Designing an antibody Fv against a Nipsnap family protein

The target, a Nipsnap family protein from Pseudomonadota, or possibly one domain of it: MNSTVEVLVYRLKPGEGAAFHDIMERISIPLHRSHGMRVIAFGRSVSDPDAYHLVRAYESVEHMTASQDAFYASADWRSGPREAIVARIESSLRSVLAMPEEALAALERATG

The starting Fv: VH: EVQLVESGGGLVQPGGSLRLSCAASGYSISNAYMHWVRQAPGKGLEWVGMISPKDGRIRFNPNFKDRFTISADTSKNTAYLQMNSLRAEDTAVYYCATSLETFIPFRYWGQGTLVTVSS VL: DIQMTQSPSSLSASVGDRVTITCKSSQSLFFQELYENLLAWYQQKPGKAPKLLIYWASNLESGVPSRFSGSGSGTDFTLTISSLQPEDFATYYCQQHFQFPYTFGQGTKVEIK

Structure prediction before any mutation:
């Protein structure tokens, strides 16, 4: 069975990697999970401390769209970490792919 | 009050060079990106590029990358556009523009400086 | 690069008219983390620098009259002037700031009829 997986890479403003990661780890990722989103992996790139990845999984493209719309529109996001997160991002790139659940689960265990 | 003032425009021969200045006041340029936008006579707006004055990171419209350079001097609160190998099609009013908030577009503009490239 | 197409290129209107200008981007301008479309509208009068009217597709810039409004999402956007005033005769530009290089529409000139 295949899951829909979004691989997101942020280009952060110079020098923001550590602060961004602190916000992600302490606030943004727990908030994702409290809203029922499955976060597979997140962190700073080992090759570029100001490149940051976020990998999220969904049941389908439709489920991804609905989940992200609800999350980013929520008061919890908009009144919580949004300003701090957005202020540190220069640009982003997203790719959406299908992945077998067994591979996704293994990745989640390895990075979790 | 945030103000941007361009200077350094004028008449230049094809193949020549010119350096434009954008002097900022009312904020420190190290707090925001500085952009250059141009407008040829009777034409629309074209983004030239930008600099992060804090660390010198530059992004260019690919059409200008090989001939133009952007720099900044935070001690003078001024950004610069160095234009080399100028062509007639570079004739335009050149504006600098900025915003003090991330992902808000150009809230503040200078009044522009005219560059005329002609024999 | 993201291409921005405005329509019409020009229009003639009378004071008091409702004016709409459209802008279409070649790809979505929606930035999910901000939950906003990274699309701006500018007004430019002859000999003057552009003036920001609308940011994030629908947010009115401070000091801009409420007769101006923006709408749309994704790739299709509209600037509306609900009741045209004499000072509104100008050229209007849309601009994407979703990705570099930033790009503008070709402009829409609003002229007095």
């Amino acid at each position: 069975m295949n899951s829909t997986v979004e691989v997101l890479v942020y280009r952060l403003k110079p020098g923001e990697g550590a602060a961004f990661h602190d916000i992600m780890e302490r606030i943004s990722i727990p908030l994702h999970r409290s809203h029922g989103m499955r976060v597979i992996a997140f962190g700073r790139s080992v090759s570029d401390p100001d490149a940051y990845h976020l990998v999220r999984a969904y049941e389908s493209v439709e489920h991804m769209t609905a989940s992200q719309d609800a999350f980013y529109a929520s008061a919890d996001w908009r009144s919580g970490p949004r300003e701090a997160i957005v202020a540190r991002i220069e640009s982003s790139l997203r790719s959406v792919l299908a992945m077998p659940e067994e591979a996704l689960a293994a990745l989640e265990r390895a990075t979790g | 009050e945030v103000q941007l003032v361009e200077s350094g425009g004028g008449l230049v021969q094809p193949g020549g060079s010119l350096r434009l200045s954008c002097a900022a006041s009312g904020y420190s340029i190290s707090n925001a990106y500085m952009h250059w936008v141009r407008q040829a006579p009777g034409k629309g707006l074209e983004w030239v590029g930008m600099i992060s004055p804090k660390d010198g990171r530059i992004r260019f419209n690919p059409n200008f990358k090989d001939r133009f350079t952007i720099s900044a001097d935070t001690s003078k609160n001024t950004a610069y556009l160095q234009m080399n190998s100028l062509r007639a099609e570079d004739t335009a009013v050149y504006y600098c523009a900025t915003s003090l908030e991330t992902f808000i577009p150009f809230r503040y503009w200078g009044q522009g400086t005219l560059v005329t490239v002609s024999s | 690069d993201i291409q921005m197409t405005q329509s019409p290129s020009s229009l003639s209107a009378s004071v008091g008219d409702r004016v709409t200008i459209t802008c279409k981007s070649s790809q979505s301008l929606f930035f999910q983390e901000l939950y906003e479309n990274l699309l701006a509208w500018y007004q430019q009068k002859p000999g003057k620098a552009p003036k920001l009217l609308i940011y994030w597709a629908s947010n009115l810039e401070s000091g801009v009259p409420s007769r101006f409004s923006g709408s749309g999402s994704g790739t299709d956007f509209t600037l509306t002037i609900s009741s045209l005033q004499p000072e509104d005769f100008a050229t209007y530009y849309c601009q994407q700031h979703f990705q570099f290089p930033y790009t503008f529409g070709q402009g829409t000139k609003v002229e007095i009829k």

The site spans target helices (including D69, Y72, A73, W77, R82 and V86), strands (including Y10, E90 and R94) and loops (K13, P14 and I89). At the start, VH Y33, R57 and R59 converge on target E90, while VH T102 and F103 meet the surface around V86. CDR-L1, through VL residues 31 to 35, stretches from target I89 to the helix bearing Y72.

All structures and binding changes here come from computation, and none has been checked by measurement. Numbering is sequential along each chain; binder residues are marked VH or VL. Each round is compared with the parent sequence, the best design up to that point.

Round 1. What happens when VL F31K replaces a CDR-L1 ring with a charged chain? Prediction: The variant binds much worse, and the parent sequence stays. VL F31 rests against target I89, whereas the lysine variant yields no reliable model of the complex. A plausible reading is that this hydrophobic spot needs a broad nonpolar partner and offers nothing to compensate a charge.

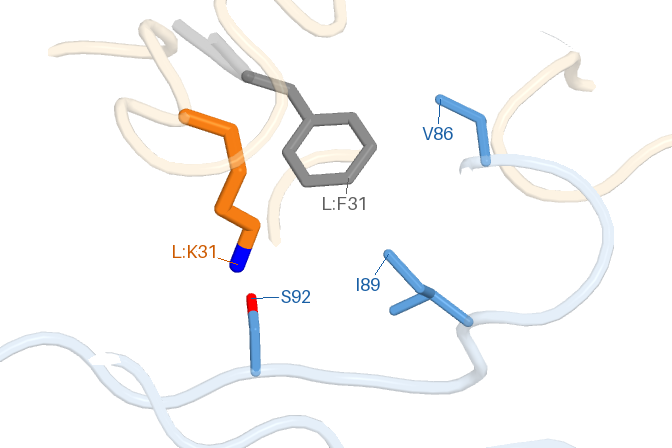
VL F31K near target V86, I89 and S92, with the old side chain gray, the new one orange and target residues blue. The close-ups each come from a single predicted structure, whose polar contacts are dashed; some don't hold up in repeat predictions, and the text doesn't count them.

Round 2. How does VH I104T, a smaller and more polar residue in CDR-H3, fare? Prediction: It is helpful and joins the parent sequence. Neither side chain at this position holds a lasting contact with the target, but the neighbors shift. VH Y33 moves its hydrogen bond from target E90 to K13, VH E101 gains a salt bridge to K13, and VH T102 trades packing on V86 for E90. VH D55 leaves target P14. The benefit is presumably indirect, perhaps through how the loop sits.

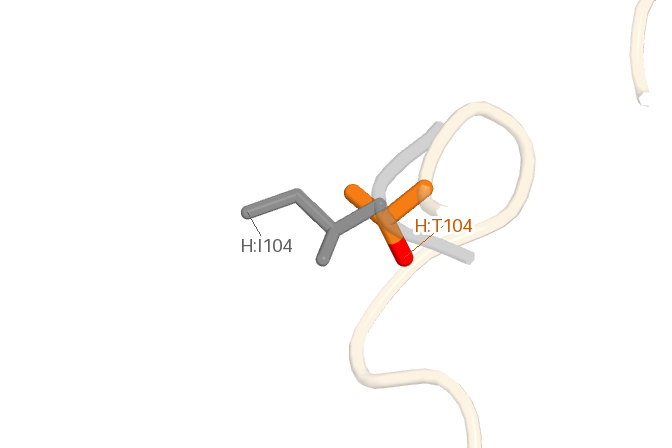
VH I104T, with no target residue near enough to be drawn.

Round 3. What does VL F100N do in CDR-L3? Prediction: The calculation disfavors it, so phenylalanine stays. In the parent sequence, the ring lies against target E90, and the shorter asparagine finds no regular partner. Even a charged residue such as glutamate has a nonpolar stem, and covering it may be what the ring contributes.

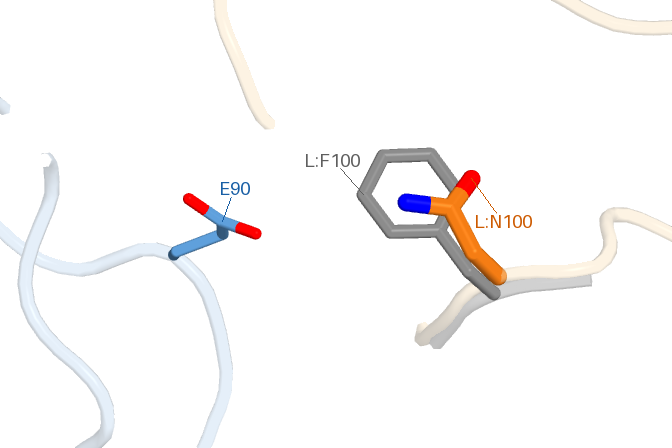
VL F100N beside target E90.

Round 4. And VH Y33F, which removes a hydroxyl from CDR-H1? Prediction: This variant binds worse and is dropped. The tyrosine hydrogen-bonds to target K13, while phenylalanine only grazes it. That suggests the ring is of little use here without its polar tip, though it does not show that the position must be tyrosine.

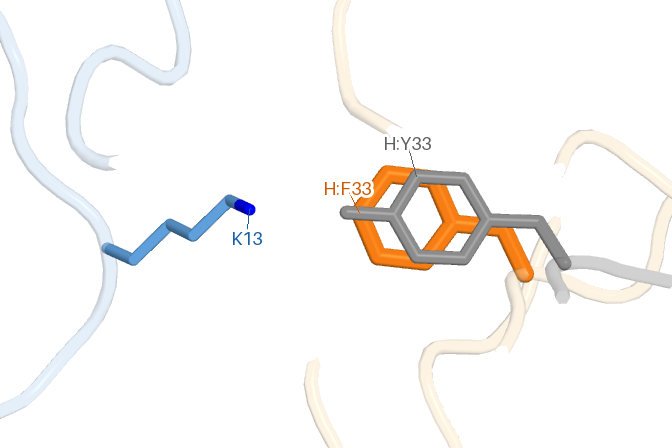
VH Y33F beside target K13.

Round 5. How do two branched hydrophobic residues fare in VH T102V/VL F100I? Prediction: The pair is inferior by the score and is not kept. Both original residues pack against target E90. VH V102 merely brushes K13 and E90, VL I100 has no persistent contact, and VH Y33 loses its bond to K13. Looser packing around E90 is a likely cost, but this round cannot divide it between the substitutions.

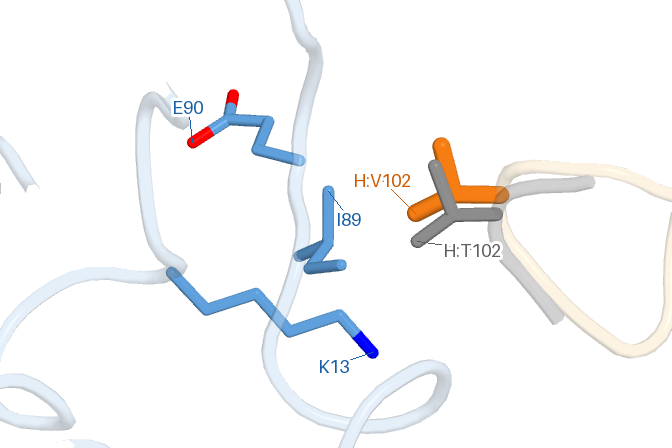
VH T102V with target K13, I89 and E90.

Round 6. What if VH T102S keeps the hydroxyl and removes the methyl? Prediction: It is very harmful, and threonine remains. In place of packing on target E90, serine hydrogen-bonds to K13 and the backbone of I89. VH D55 and F103 pick up contacts with target P14 and S91, respectively. However, VH Y33 and E101 both release target K13, and VL F31 leaves V86. The new bonds apparently do not repay the disturbance to their surroundings.

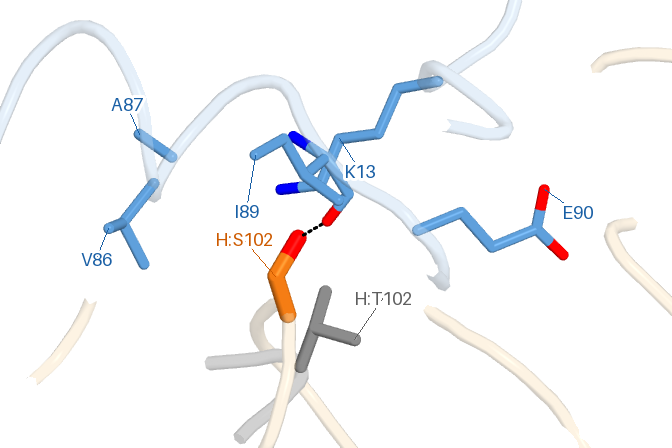
VH T102S among target K13, V86, A87, I89 and E90.

Round 7. Where does VH R57T/VL Q32V/VL L34N lead? Prediction: The calculation strongly disfavors it, and none of the substitutions is retained. Threonine gives up the salt bridge from VH R57 to target E90, along with packing on K13 and P14. VL V32 keeps target Y72 and adds L8, while VL N34 exchanges packing on V86 for a hydrogen bond to R82. VL Y35 also loses target A73. The lost bridge and hydrophobic cover are both reasonable suspects.

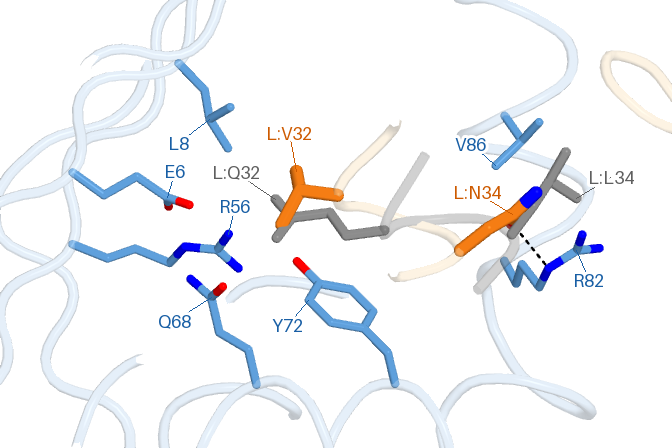
VL Q32V and VL L34N with target L8, Y72, R82 and V86.

Round 8. What does VH T102V do on its own? Prediction: It binds worse, leaving the parent sequence unchanged. Valine has nearly the shape of threonine and still packs against target E90, but VL F100 loses its contact there. Together with the serine result, this suggests that the position benefits from both the hydroxyl and the methyl of threonine.

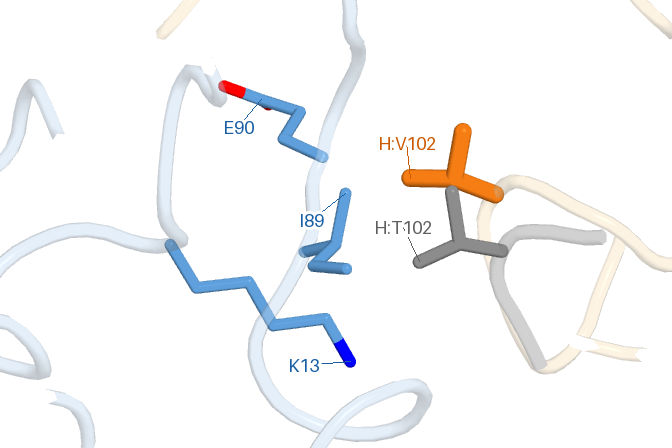
VH T102V near target K13, I89 and E90.

Round 9. How does a charge reversal with two hydrophobic swaps, VH E101R/VL F31L/VL L34I, turn out? Prediction: It is far inferior by the score and is set aside. No dependable bound structure emerges, so only the old contacts can guide us. Arginine would put a positive charge where VH E101 pairs with target K13. The VL substitutions reshape the side chains covering target V86 and I89. Either disruption could contribute.

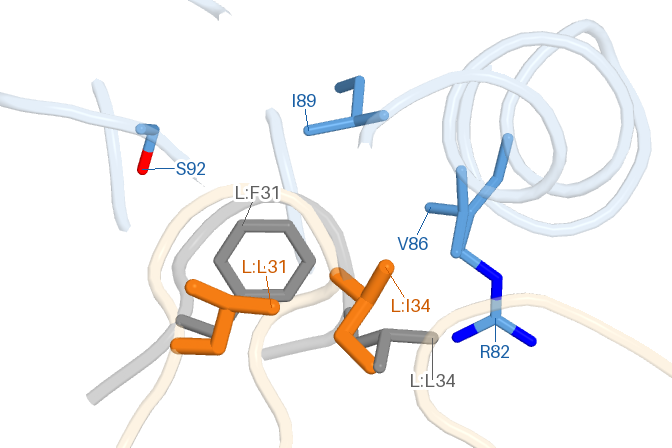
VL L34I and VL F31L with target R82, V86, I89 and S92.

Round 10. What follows when VH F103Y/VL L34S introduces two hydroxyls? Prediction: Binding is much worse, and the parent sequence stands. VH F103 normally covers target V86 and I89, and VL L34 also leans on V86. The variant cannot be placed on the target with confidence. Polar groups probably suit this greasy patch poorly, although neither substitution is tested alone.

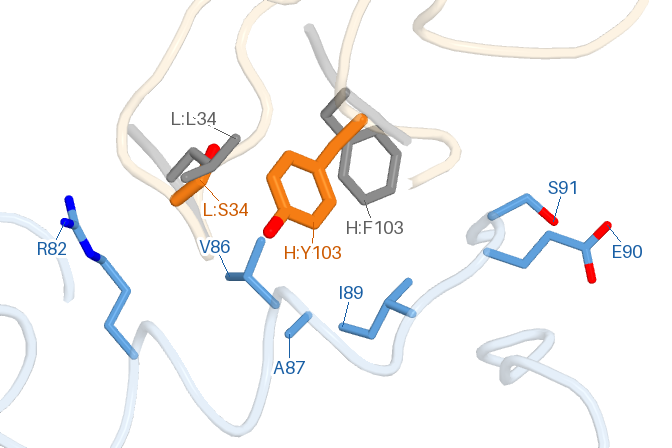
VH F103Y and VL L34S near target R82, V86, I89 and E90.

Round 11. What about VH R59N/VL Q32F/VL E33Y, which brings two more rings into CDR-L1? Prediction: The combination is very harmful and is discarded. In the parent sequence, VH R59 forms a salt bridge with target E90, and VL Q32 lies against Y72. VL E33 nestles among target Y10, Y72 and W77, hydrogen-bonding to Y10 and, through a backbone interaction, to W77. The variant's placement is uncertain, so crowding and lost polar partners remain conjectures.

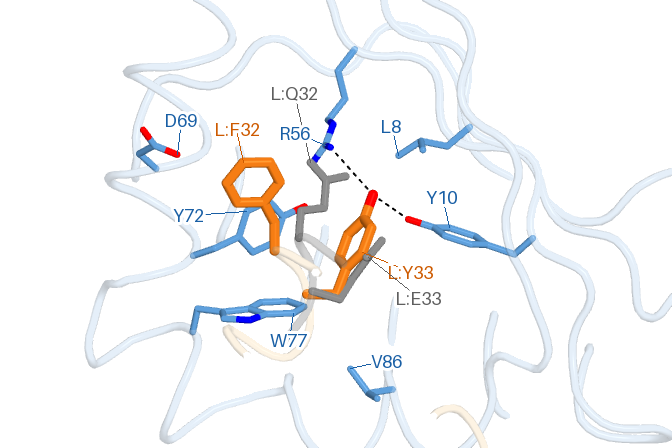
VL E33Y and VL Q32F with target L8, Y10, Y72 and W77.

Round 12. What comes of VH R57N/VL Y35R, removing one arginine and adding another? Prediction: The calculation favors the pair, which enters the parent sequence. VH N57 keeps target P14, replaces the salt bridge to E90 with a hydrogen bond, and no longer puts a positive charge beside K13. VL R35 preserves the tyrosine's packing on target Y72 and A73 and forms a salt bridge with D69. Either change could account for the gain.

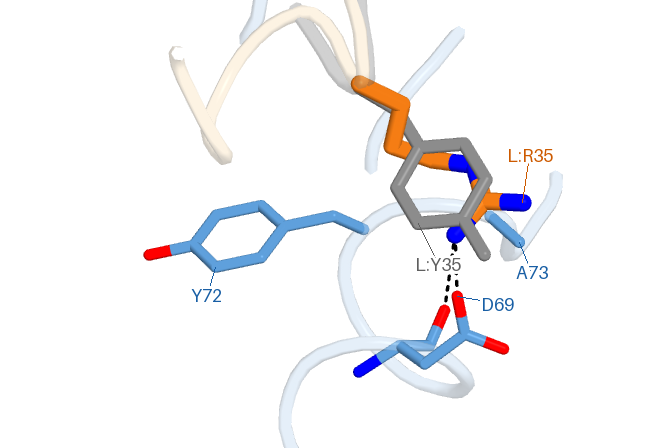
VL Y35R with target D69, Y72 and A73.

Round 13. What happens if VL R35Y restores the tyrosine while VH N57 stays? Prediction: The reversion binds worse, so arginine is retained. Tyrosine touches target D69 but cannot form the salt bridge, and here it also lacks the packing on Y72 and A73. This isolates a benefit of VL R35, probably because its long stem lies along the helix while its charge meets the aspartate.

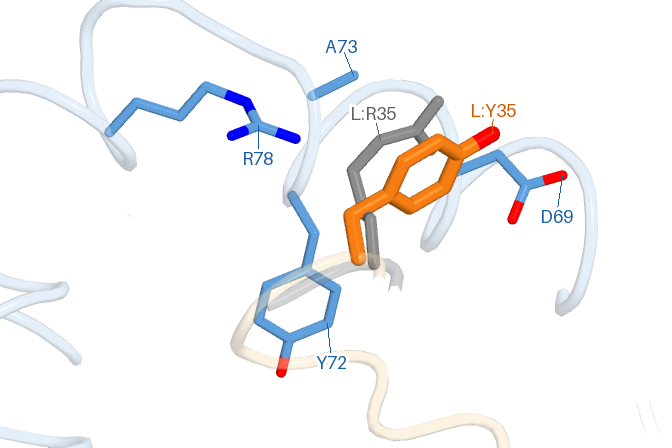
VL R35Y with target D69, Y72, A73 and R78.

Round 14. How does the single charge reversal VL E33K fare? Prediction: It is strongly disfavored by the calculation, and glutamate stays. The glutamate's fit among target Y10, Y72 and W77 gives way to a complex with no trustworthy arrangement. Lysine cannot accept a hydrogen bond from Y10, and target R94, which pairs with this glutamate in the starting design, may repel it. The pocket seems to want an acid.

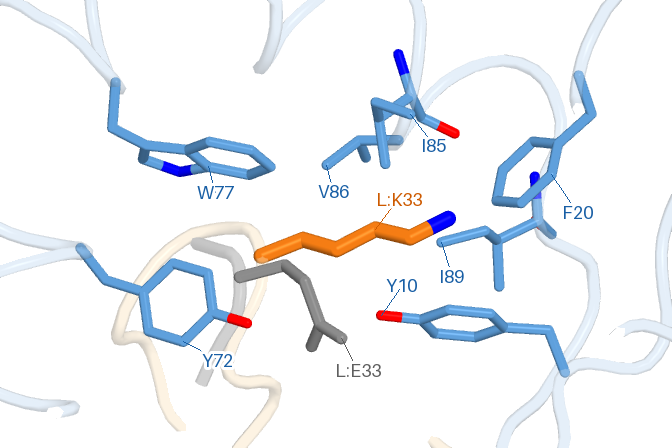
VL E33K laid onto the parent's bound position, with target Y10, Y72, W77 and V86.

Round 15. What is the effect of VH N57G/VH T102I/VL F100Y? Prediction: It is harmful, and the parent sequence is kept. Glycine loses the hydrogen bond to target E90 and scarcely reaches P14. VH I102 packs against target K13 and E90, and VL Y100 preserves the ring contact with E90. The missing side chain at VH 57 may matter, as may the hydroxyl lost at VH 102.

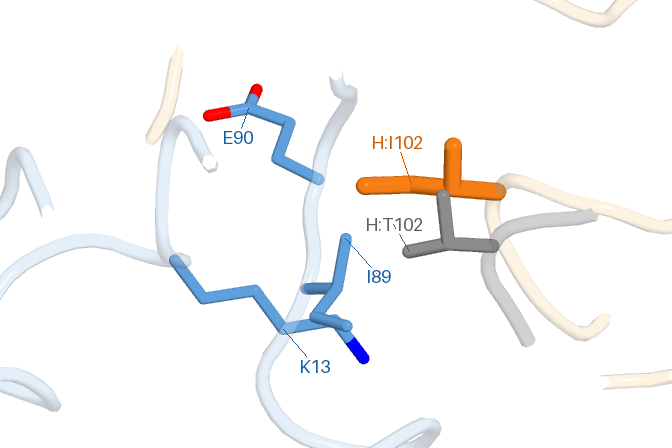
VH T102I with target K13, I89 and E90.

Round 16. What if three phenylalanines change together in VL F31V/F98R/F100Y? Prediction: The variant binds far worse and is not carried forward. VL R98 hydrogen-bonds to target S92, including its backbone, where phenylalanine only skims the strand. VL Y100 still meets target E90. VL V31, however, no longer holds target V86 or I89. That loss fits the other replacements of VL F31, though the companion substitutions could share the responsibility.

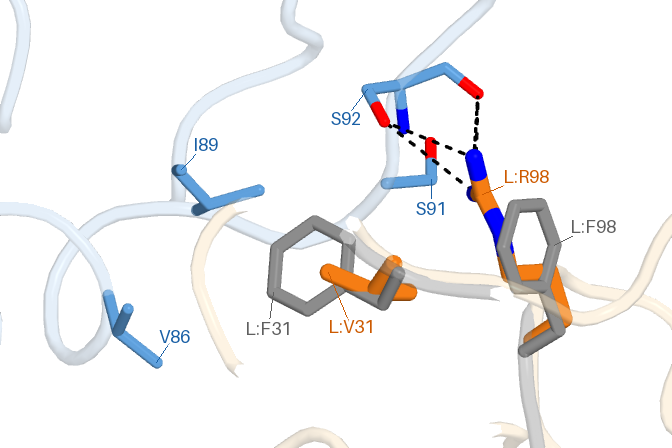
VL F98R and VL F31V with target V86, I89, S91 and S92.

Round 17. How does VH Y33D/VH N57R/VL Q32P compare? Prediction: It is superior by the score and becomes the parent sequence. VH R57 regains its salt bridge to target E90 and packs on K13 and P14, despite sharing the charge of K13. VL P32 contacts target R94 as well as Y72, and VL E33 recovers its salt bridge to R94, perhaps because proline steadies the loop. VH D33 has no stable contact, and VH E101 loses its bridge to target K13. The gains apparently outweigh these losses, but no single substitution can be credited.

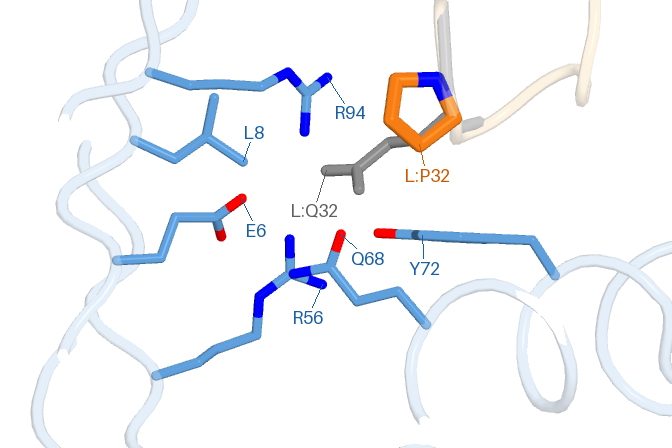
VL Q32P with target L8, Q68, Y72 and R94.

The best design overall comes from round 17: VH: EVQLVESGGGLVQPGGSLRLSCAASGYSISNADMHWVRQAPGKGLEWVGMISPKDGRIRFNPNFKDRFTISADTSKNTAYLQMNSLRAEDTAVYYCATSLETFTPFRYWGQGTLVTVSS VL: DIQMTQSPSSLSASVGDRVTITCKSSQSLFFPELRENLLAWYQQKPGKAPKLLIYWASNLESGVPSRFSGSGSGTDFTLTISSLQPEDFATYYCQQHFQFPYTFGQGTKVEIK

It carries VH Y33D/I104T and VL Q32P/Y35R, with VH 57 back at arginine. It is predicted to bind far better than the starting Fv, and its interface is modelled with confidence.

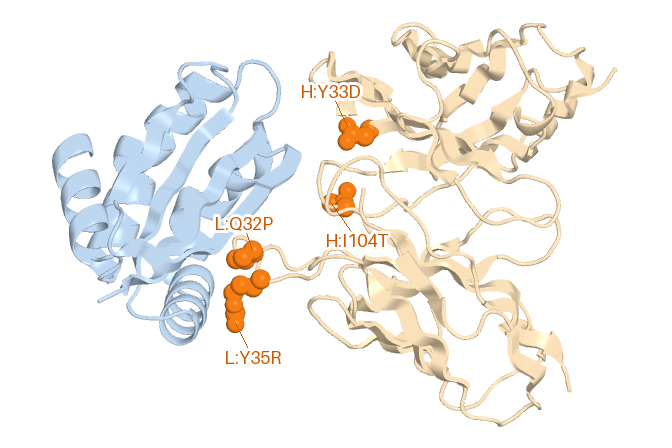
The whole final complex, with the target pale blue, the binder pale orange and side chains that differ from the start as orange spheres.

What does this target want from a binder? The predictions favor hydrophobic cover over target V86 and I89, supplied by VL F31, VL L34 and VH F103, with the most direct evidence for VL F31. They favor an acid at VL 33, among target Y10, Y72, W77 and R94, and arginine at VL 35, facing D69. Proline at VL 32 fits alongside them in the best design.

Around target E90, the favored arrangement combines positive charges from VH R57 and R59, a ring at VL 100, and threonine at VH 102, which also hydrogen-bonds to K13. Asparagine can serve at VH 57, and the bonds from VH Y33 and E101 to target K13 prove dispensable in the final combination. Threonine is preferred to isoleucine at VH 104, even without a direct contact.

The calculations argue against lysine at VL 31 or 33, serine or valine at VH 102, asparagine at VL 100 and phenylalanine at VH 33. More tentatively, they discourage smaller or more polar side chains over the hydrophobic patch, even when a variant offers new hydrogen bonds in exchange.